Mutating a minibinder against a Pseudomonadota dehydratase

The target is a dehydratase from Pseudomonadota.

Target sequence: MPPLTRHTLAIYCGASGDHNPIHVDIDFAQSSGLDDVIAHGMLIMAYLGRLLTNSVRPSAIRSFDTRFQAMTKVGDSITASARVVEKYRNGDDRCIRIELAAVDQSGEVKATGTAVLALP

Starting binder sequence: SLRPFFFPFSYRDKNGRILPVLAALVEDDEDLDLAAAIAAAASRAAKNGEKYAVIILRDPETGKTTLAALIERKDPDSFSVRFIYRELQ

The two are predicted to dock like this:
């Protein structure tokens, strides 16, 4: 992913209704002891969801669970990754379980998740 | 980017309980960012103190629901999404 921008955070504030100034007002963020505004945790968890929706049709996704782990700052570059950890059958469905992680440029984990996909 | 359209809705859970939920209606078109729409619905539900949200995808050509997903806020830092692949009536 390209480095996170304040513009992306402003758009997400509108879409989510979360208008906390910590996400959009650099003067407020600095007065609170930060170097810059910070991302919404849910935006970073969305990067994990996008890894799935870019790879398979939504109808193949059975479940998707996510968990916030650490704060993401403006300028951080997030890499989402996935790894198959289980294959099994659920009735006629052939399913895989996937572990997901969103990691920044320094290797810090920002969010984790799991997903279940149905294979054709 | 277009925002989801939010409205109140009722959902029957796996135990047969009927729960009021926040529904997010989203067009299922070529510009859809489903992951962002799910995240926005989850954020809105969390801000409102709601445990559940449902995202509903609608085909703008036919008006039919193409996909629905139930979003559950498990705790302040985690969400669970389950996909419903049946047409909602």
């Amino acid at each position: 992913m390209p480095p996170l921008t304040r513009h992306t955070l402003a758009i997400y504030c509108g879409a989510s209704g979360d208008h906390n100034p910590i996400h959009v007002d650099i003067d407020f963020a600095q007065s609170s002891g930060l170097d810059d505004v910070i991302a919404h945790g849910m935006l970073i968890m969305a990067y994990l969801g996008r890894l799935l929706t870019n790879s398979v049709r939504p109808s193949a996704i059975r479940s998707f669970d996510t968990r916030f782990q650490a704060m993401t700052k403006v300028g951080d570059s997030i890499t989402a990754s996935a790894r198959v950890v289980e294959k099994y059958r659920n009735g006629d469905d052939r399913c895989i379980r996937i572990e997901l992680a969103a990691v920044d440029q320094s290797g810090e984990v920002k969010a984790t998740g799991t997903a279940v996909l149905a294979l054709p | 980017s277009l925002r989801p359209f939010f409205f109140p809705f009722s959902y029957r859970d796996k135990n047969g309980r009927i729960l009021p939920v926040l529904a997010a209606l989203v067009e299922d078109d070529e510009d859809l960012d489903l992951a962002a729409a799910i995240a926005a619905a989850a954020s809105r539900a969390a801000k409102n103190g709601e445990k559940y949200a449902v995202i509903i995808l609608r085909d703008p050509e036919t008006g039919k629901t193409t996909l629905a997903a139930l979003i559950e806020r498990k705790d302040p830092d985690s969400f669970s999404v389950r996909f419903i692949y049946r047409e909602l009536q």

All structures and binding effects here are computational predictions, and none was measured experimentally.

1. L34R replaces a leucine in the binder's first helix that rests against the target's Thr53 and Pro58. The predicted loss is large, and the starting design remains the current lead. The mutant cannot be placed reliably on the target, probably because a long, charged side chain is ill suited to this largely nonpolar contact.

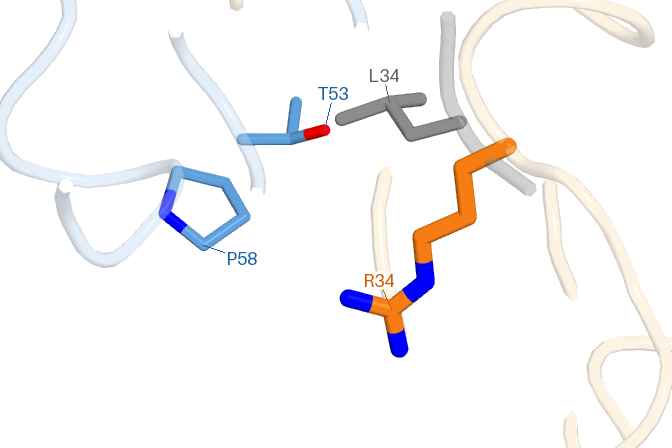
L34R beside the target's Thr53 and Pro58, with the old side chain gray, the new one orange and target residues blue. These views use one predicted model apiece and draw its polar contacts as dashes; the text goes by what most predictions agree on, which may be fewer bonds.

2. Farther along that helix, A42W changes an alanine lying against the target's Met42. This mutant is a far poorer predicted binder and is dropped. No convincing complex emerges, which suggests that the helix sits too close to the target to admit an indole ring.

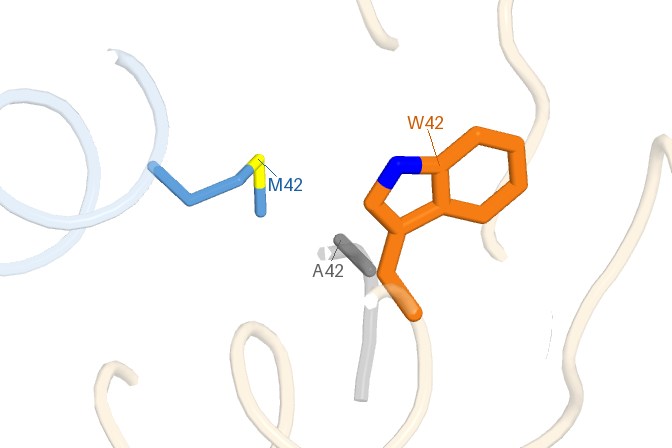
A42W and the target's Met42.

3. R3F and A35M come together: loop residue Arg3 touches the target's Ala15, and helical Ala35 meets its Gly49 and Arg50. Predicted binding is essentially unchanged, and neither is kept. Phe3 adds the target's Gly14, and Met35 reaches its Thr53 and Phe64. However, the binder's Leu34, Ala39 and Ser43 lose some packing, so the new contacts may simply displace old ones.

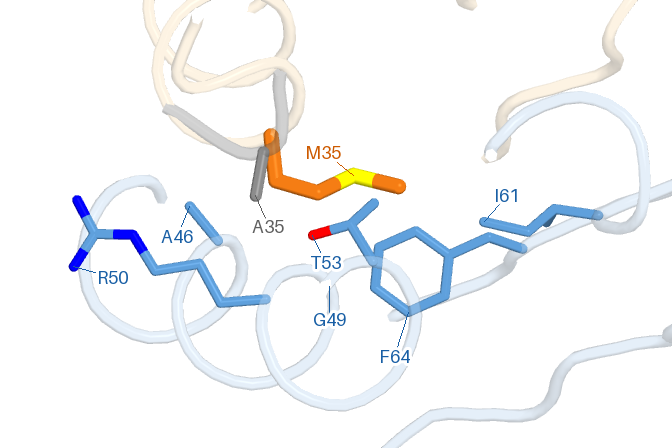
A35M among the target's Gly49, Arg50, Thr53 and Phe64.

4. S78A removes the hydroxyl from a serine in the binder's fifth strand, which lies against the target's Arg67. It makes no real difference to predicted binding, so the serine stays. Alanine also touches Arg67, implying that the hydroxyl contributes little in this design.

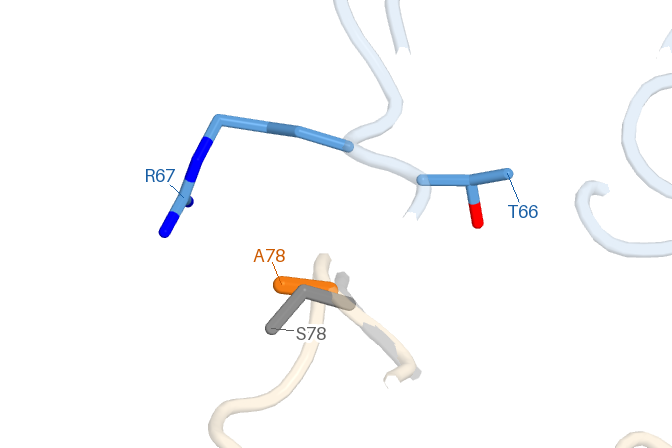
S78A near the target's Thr66 and Arg67.

5. V81T alters a valine on the same strand that both packs against the target's Phe64 and pairs with its backbone. The mutant is a better predicted binder and becomes the current lead. Threonine keeps both interactions. Nearby, the binder's Phe79 picks up the target's Phe68 and Phe83 its Arg62, while Asp77 and Ser78 lose packing. Threonine shares valine's strand-favoring branched shape and may let the strand settle differently, though no contact identifies a role for its hydroxyl.

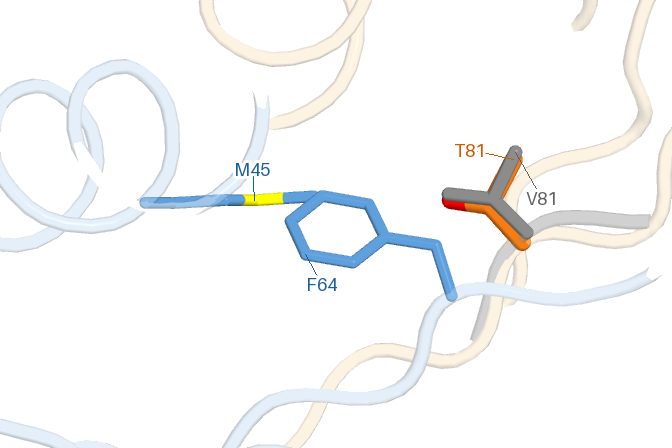
V81T with the target's Met45 and Phe64.

6. D77F is paired with R82I. Loop residue Asp77 makes a backbone hydrogen bond to the target's Phe68, while strand residue Arg82 touches its Ser63 and forms a salt bridge with its Asp65. The result is a predicted loss, and both are discarded. Phe77 keeps the bond and packs on Phe68, but the binder's Phe79 loses that ring, and Ile82 only grazes the target's Arg62. Either mutation could be responsible.

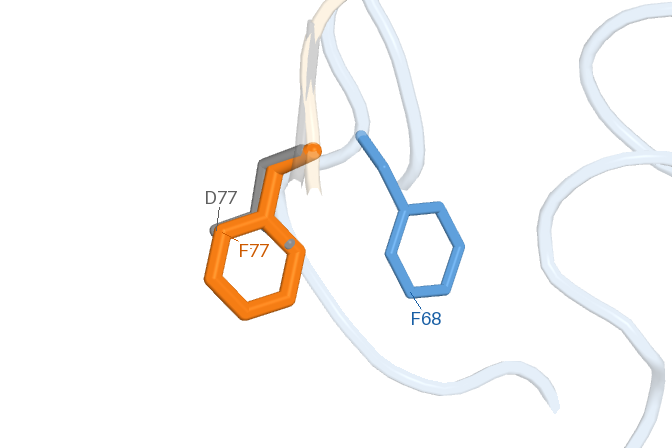
D77F next to the target's Phe68.

7. A39G strips the methyl from a helical alanine that nestles among the target's Tyr12, Met42 and Ala46 and hydrogen-bonds to Tyr12 through its backbone. The mutant is expected to be a much weaker binder, so alanine stays. Its position on the target is left uncertain. Glycine probably both empties a snug space and loosens the helix.

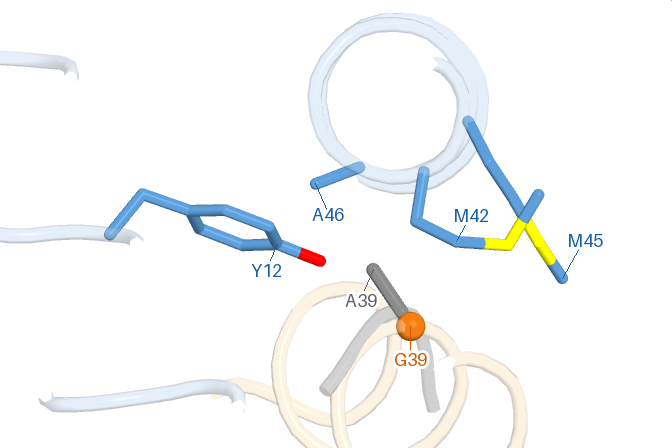
A39G amid the target's Tyr12, Met42, Met45 and Ala46.

8. R82E reverses the charge of the binder arginine that touches the target's Ser63 and pairs with its Asp65. Predicted binding holds about level, and the current lead stands. Glutamate gives up both contacts and merely brushes the target's Arg62. The salt bridge thus looks dispensable, so its loss alone is unlikely to explain mutant 6.

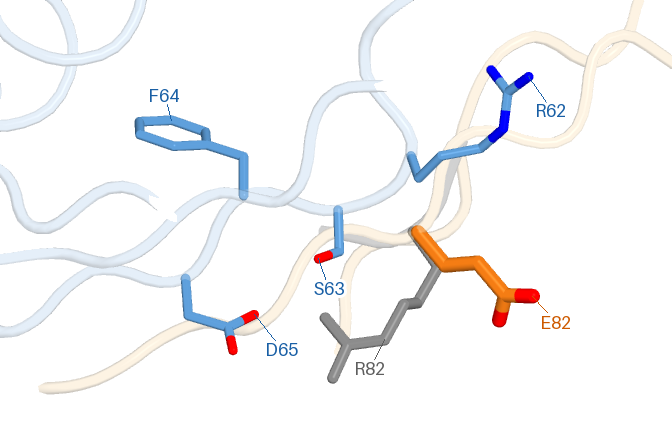
R82E opposite the target's Arg62, Ser63, Phe64 and Asp65.

9. A40L enlarges a helical alanine that skims the target's Tyr12, Ala15 and Ser16. There is neither a predicted gain nor a loss, and it is not adopted. Leucine does pack against these residues, so there seems to be room here but little reward for filling it.

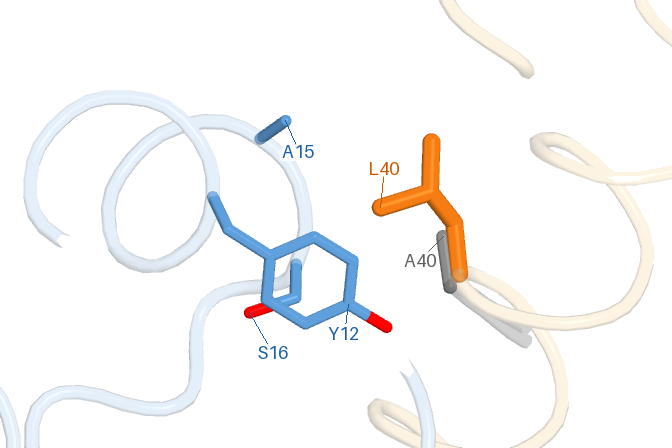
A40L with the target's Tyr12, Ala15 and Ser16.

10. D77K and I84P alter the loops flanking the fifth strand. Asp77 bonds to the backbone of the target's Phe68, whereas Ile84 has no persistent target contact. Together they give a predicted gain and make the new current lead. Lys77 retains the bond and adds packing on Phe68, Pro84 stays clear of the target, and the binder's Phe83 loses its hold on the target's Arg62. Removing a negative charge near the target's Arg67 might help, as might a stiffer loop, but the mutations cannot be credited separately.

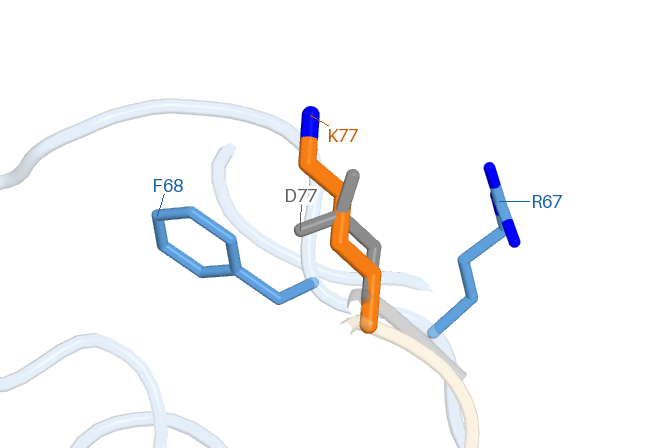
D77K near the target's Arg67 and Phe68.

11. F79Y adds a hydroxyl to the strand phenylalanine that sits against the target's Met42 and Met45 and pairs with the backbone of its Thr66. The mutant is expected to be a stronger binder and takes over as the current lead. Tyrosine preserves those interactions and also reaches the target's Phe68, while the binder's Ala42 regains contact with Met42. A fuller fit into this hydrophobic patch is a plausible reason.

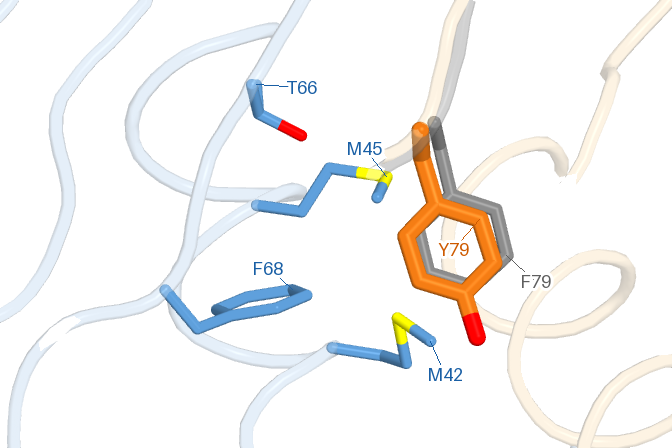
F79Y against the target's Met42, Met45, Thr66 and Phe68.

12. A42V puts a branched side chain in place of the helical alanine, which now touches the target's Met42 and Met45. This is a poorer predicted binder, and alanine is retained. Valine contacts only Met42, the binder's Ala39 loses that methionine, and its Tyr79 loses the target's Phe68. As with tryptophan, extra bulk seems to crowd the interface, and valine is also less comfortable in a helix.

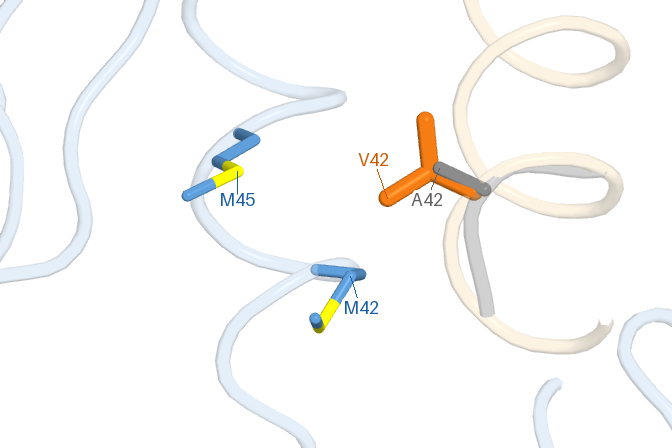
A42V facing the target's Met42 and Met45.

13. A36L and A46K both fall in the first helix. The binder's Ala36 lightly touches the target's Ala46 and Arg50, and the binder's own Ala46 just reaches the target's Met42. A predicted gain follows, and both enter the current lead. Leu36 packs against the target's Tyr12, while Lys46 remains marginal. Leucine against an aromatic ring is an attractive explanation, but neither mutation is tested alone.

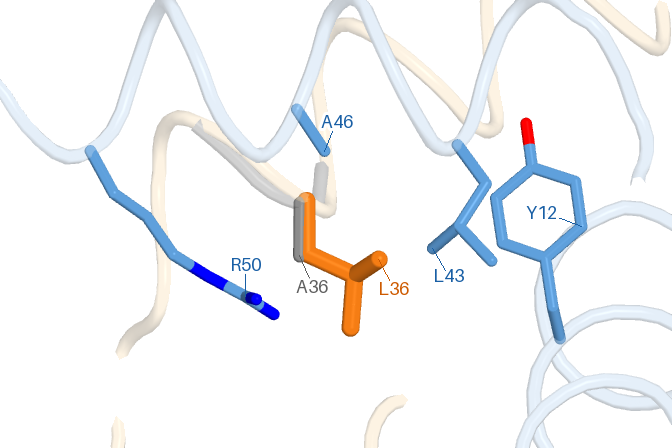
A36L with the target's Tyr12, Leu43, Ala46 and Arg50.

14. S78N replaces the strand serine, which by now hydrogen-bonds to the target's Arg67. The mutant is a comparable predicted binder and is set aside. Asparagine touches Arg67 without that bond, and the binder's Asp75 loses its salt bridge to the same arginine. These polar contacts appear to count for little, in keeping with the earlier tolerance of alanine.

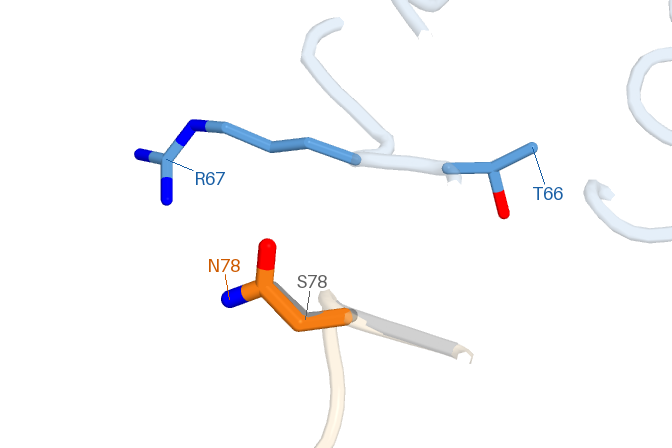
S78N alongside the target's Thr66 and Arg67.

15. A40S adds a hydroxyl to the helical alanine, now seated against the target's Ala15 and Ser16. Predicted binding hardly moves, and the current lead is unchanged. Serine keeps only Ser16, and the binder's Pro4 also loses Ala15, suggesting that this corner of the interface is forgiving.

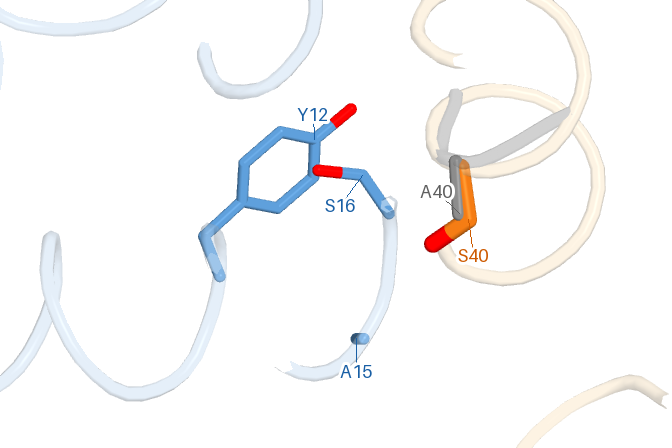
A40S by the target's Tyr12, Ala15 and Ser16.

16. A40E and A42G change the helical alanines that touch, respectively, the target's Ala15 and Ser16 and its Met42. The pair is neutral for predicted binding and is not carried forward. Glu40 spreads across the target's Tyr12, Ala15 and Ser16, while Gly42 nearly loses Met42. Position 42 seems to tolerate shrinking better than growing, although the glutamate could be masking a cost.

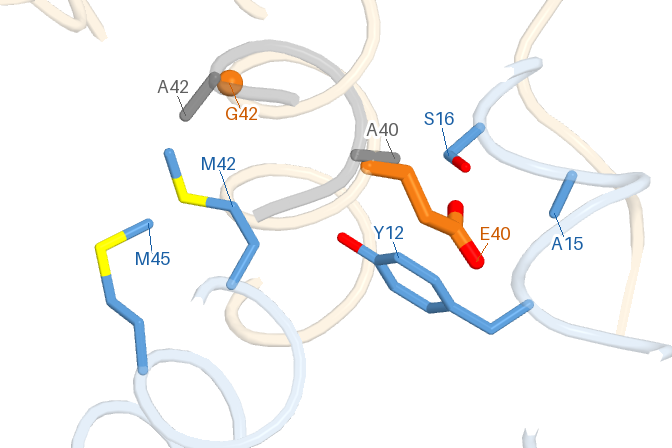
A40E and A42G with the target's Tyr12, Ala15, Ser16, Met42 and Met45.

17. S80M and T81S change neighbors in the fifth strand. Ser80 hydrogen-bonds to the target's Asp65, and Thr81 packs and pairs with its Phe64. The outcome is a large predicted loss, and both are rejected. There is no dependable model of the complex to inspect. Methionine forfeits a hydroxyl, and serine lacks the branching shared by valine and threonine, so either or both may undermine the strand pairing.

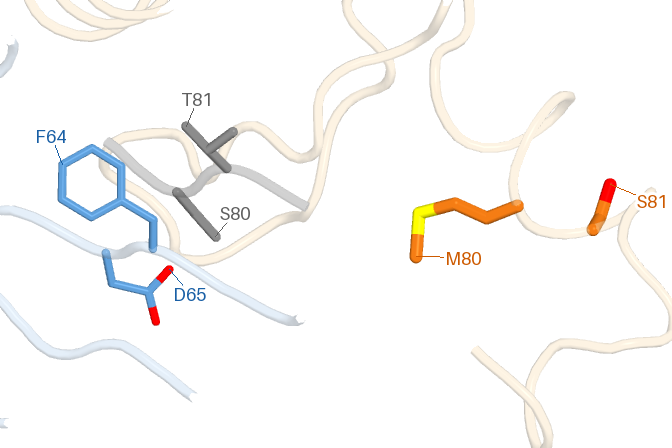
S80M and T81S, laid onto the earlier design's pose, with the target's Phe64 and Asp65.

18. Y79F restores phenylalanine where the binder's tyrosine touches the target's Met42, Met45 and Phe68 and pairs with its Thr66. Predicted binding stays much the same, and tyrosine is kept. Phenylalanine loses Phe68 but holds the rest. The advantage seen in mutant 11 may therefore be modest or depend on the surrounding sequence; the contacts do not settle which.

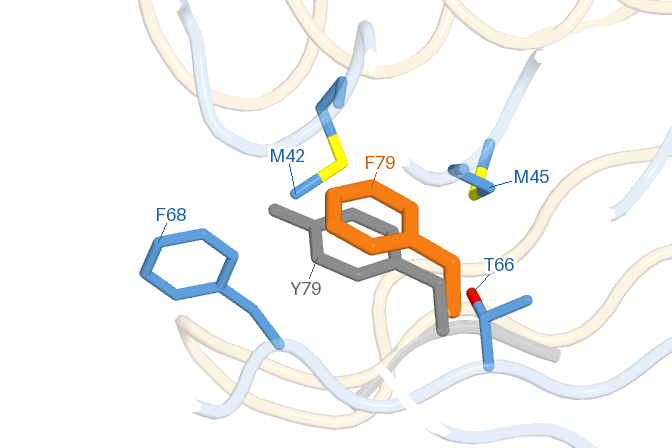
Y79F with the target's Met42, Met45, Thr66 and Phe68.

The best design overall is mutant 13, which carries A36L, A46K, D77K, F79Y, V81T and I84P. It is a far better predicted binder than the starting design, and its interface is modelled with confidence.

Final binder sequence: SLRPFFFPFSYRDKNGRILPVLAALVEDDEDLDLALAIAAAASRAKKNGEKYAVIILRDPETGKTTLAALIERKDPKSYSTRFPYRELQ

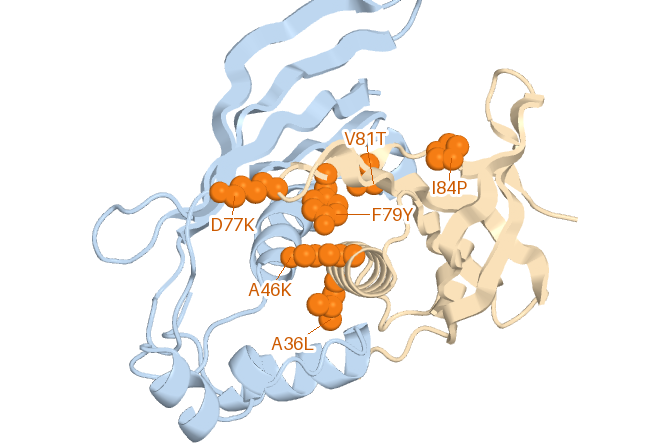
The whole final complex, with the target pale blue, the binder pale orange and the side chains that differ from the start as orange spheres.

For this target, the predictions favor a closely seated helix beside a strand that pairs with the backbone of the target's Phe64, Thr66 and Phe68. On the binder's helix, they favor leucine at 34 against the target's Pro58, alanine at 39 among its Tyr12, Met42 and Ala46, and a small residue at 42. Arginine at 34, glycine at 39, and valine or tryptophan at 42 are best avoided. Leu36, against the target's Tyr12, is favored together with Lys46.

On the binder's strand, the predictions favor an aromatic ring at 79 over the target's Met42 and Met45, and a branched residue at 81, preferably threonine, against its Phe64. Ser80 is worth retaining, since changing it along with Thr81 brings a large predicted loss. In the flanking loops, Lys77 with Pro84 is favored, whereas Phe77 with Ile82 is not. Binder positions 40 and 78 accept varied side chains and 82 tolerates charge reversal, so a close fit along the helix and paired strand appears to matter more than extra contacts or salt bridges around the rim.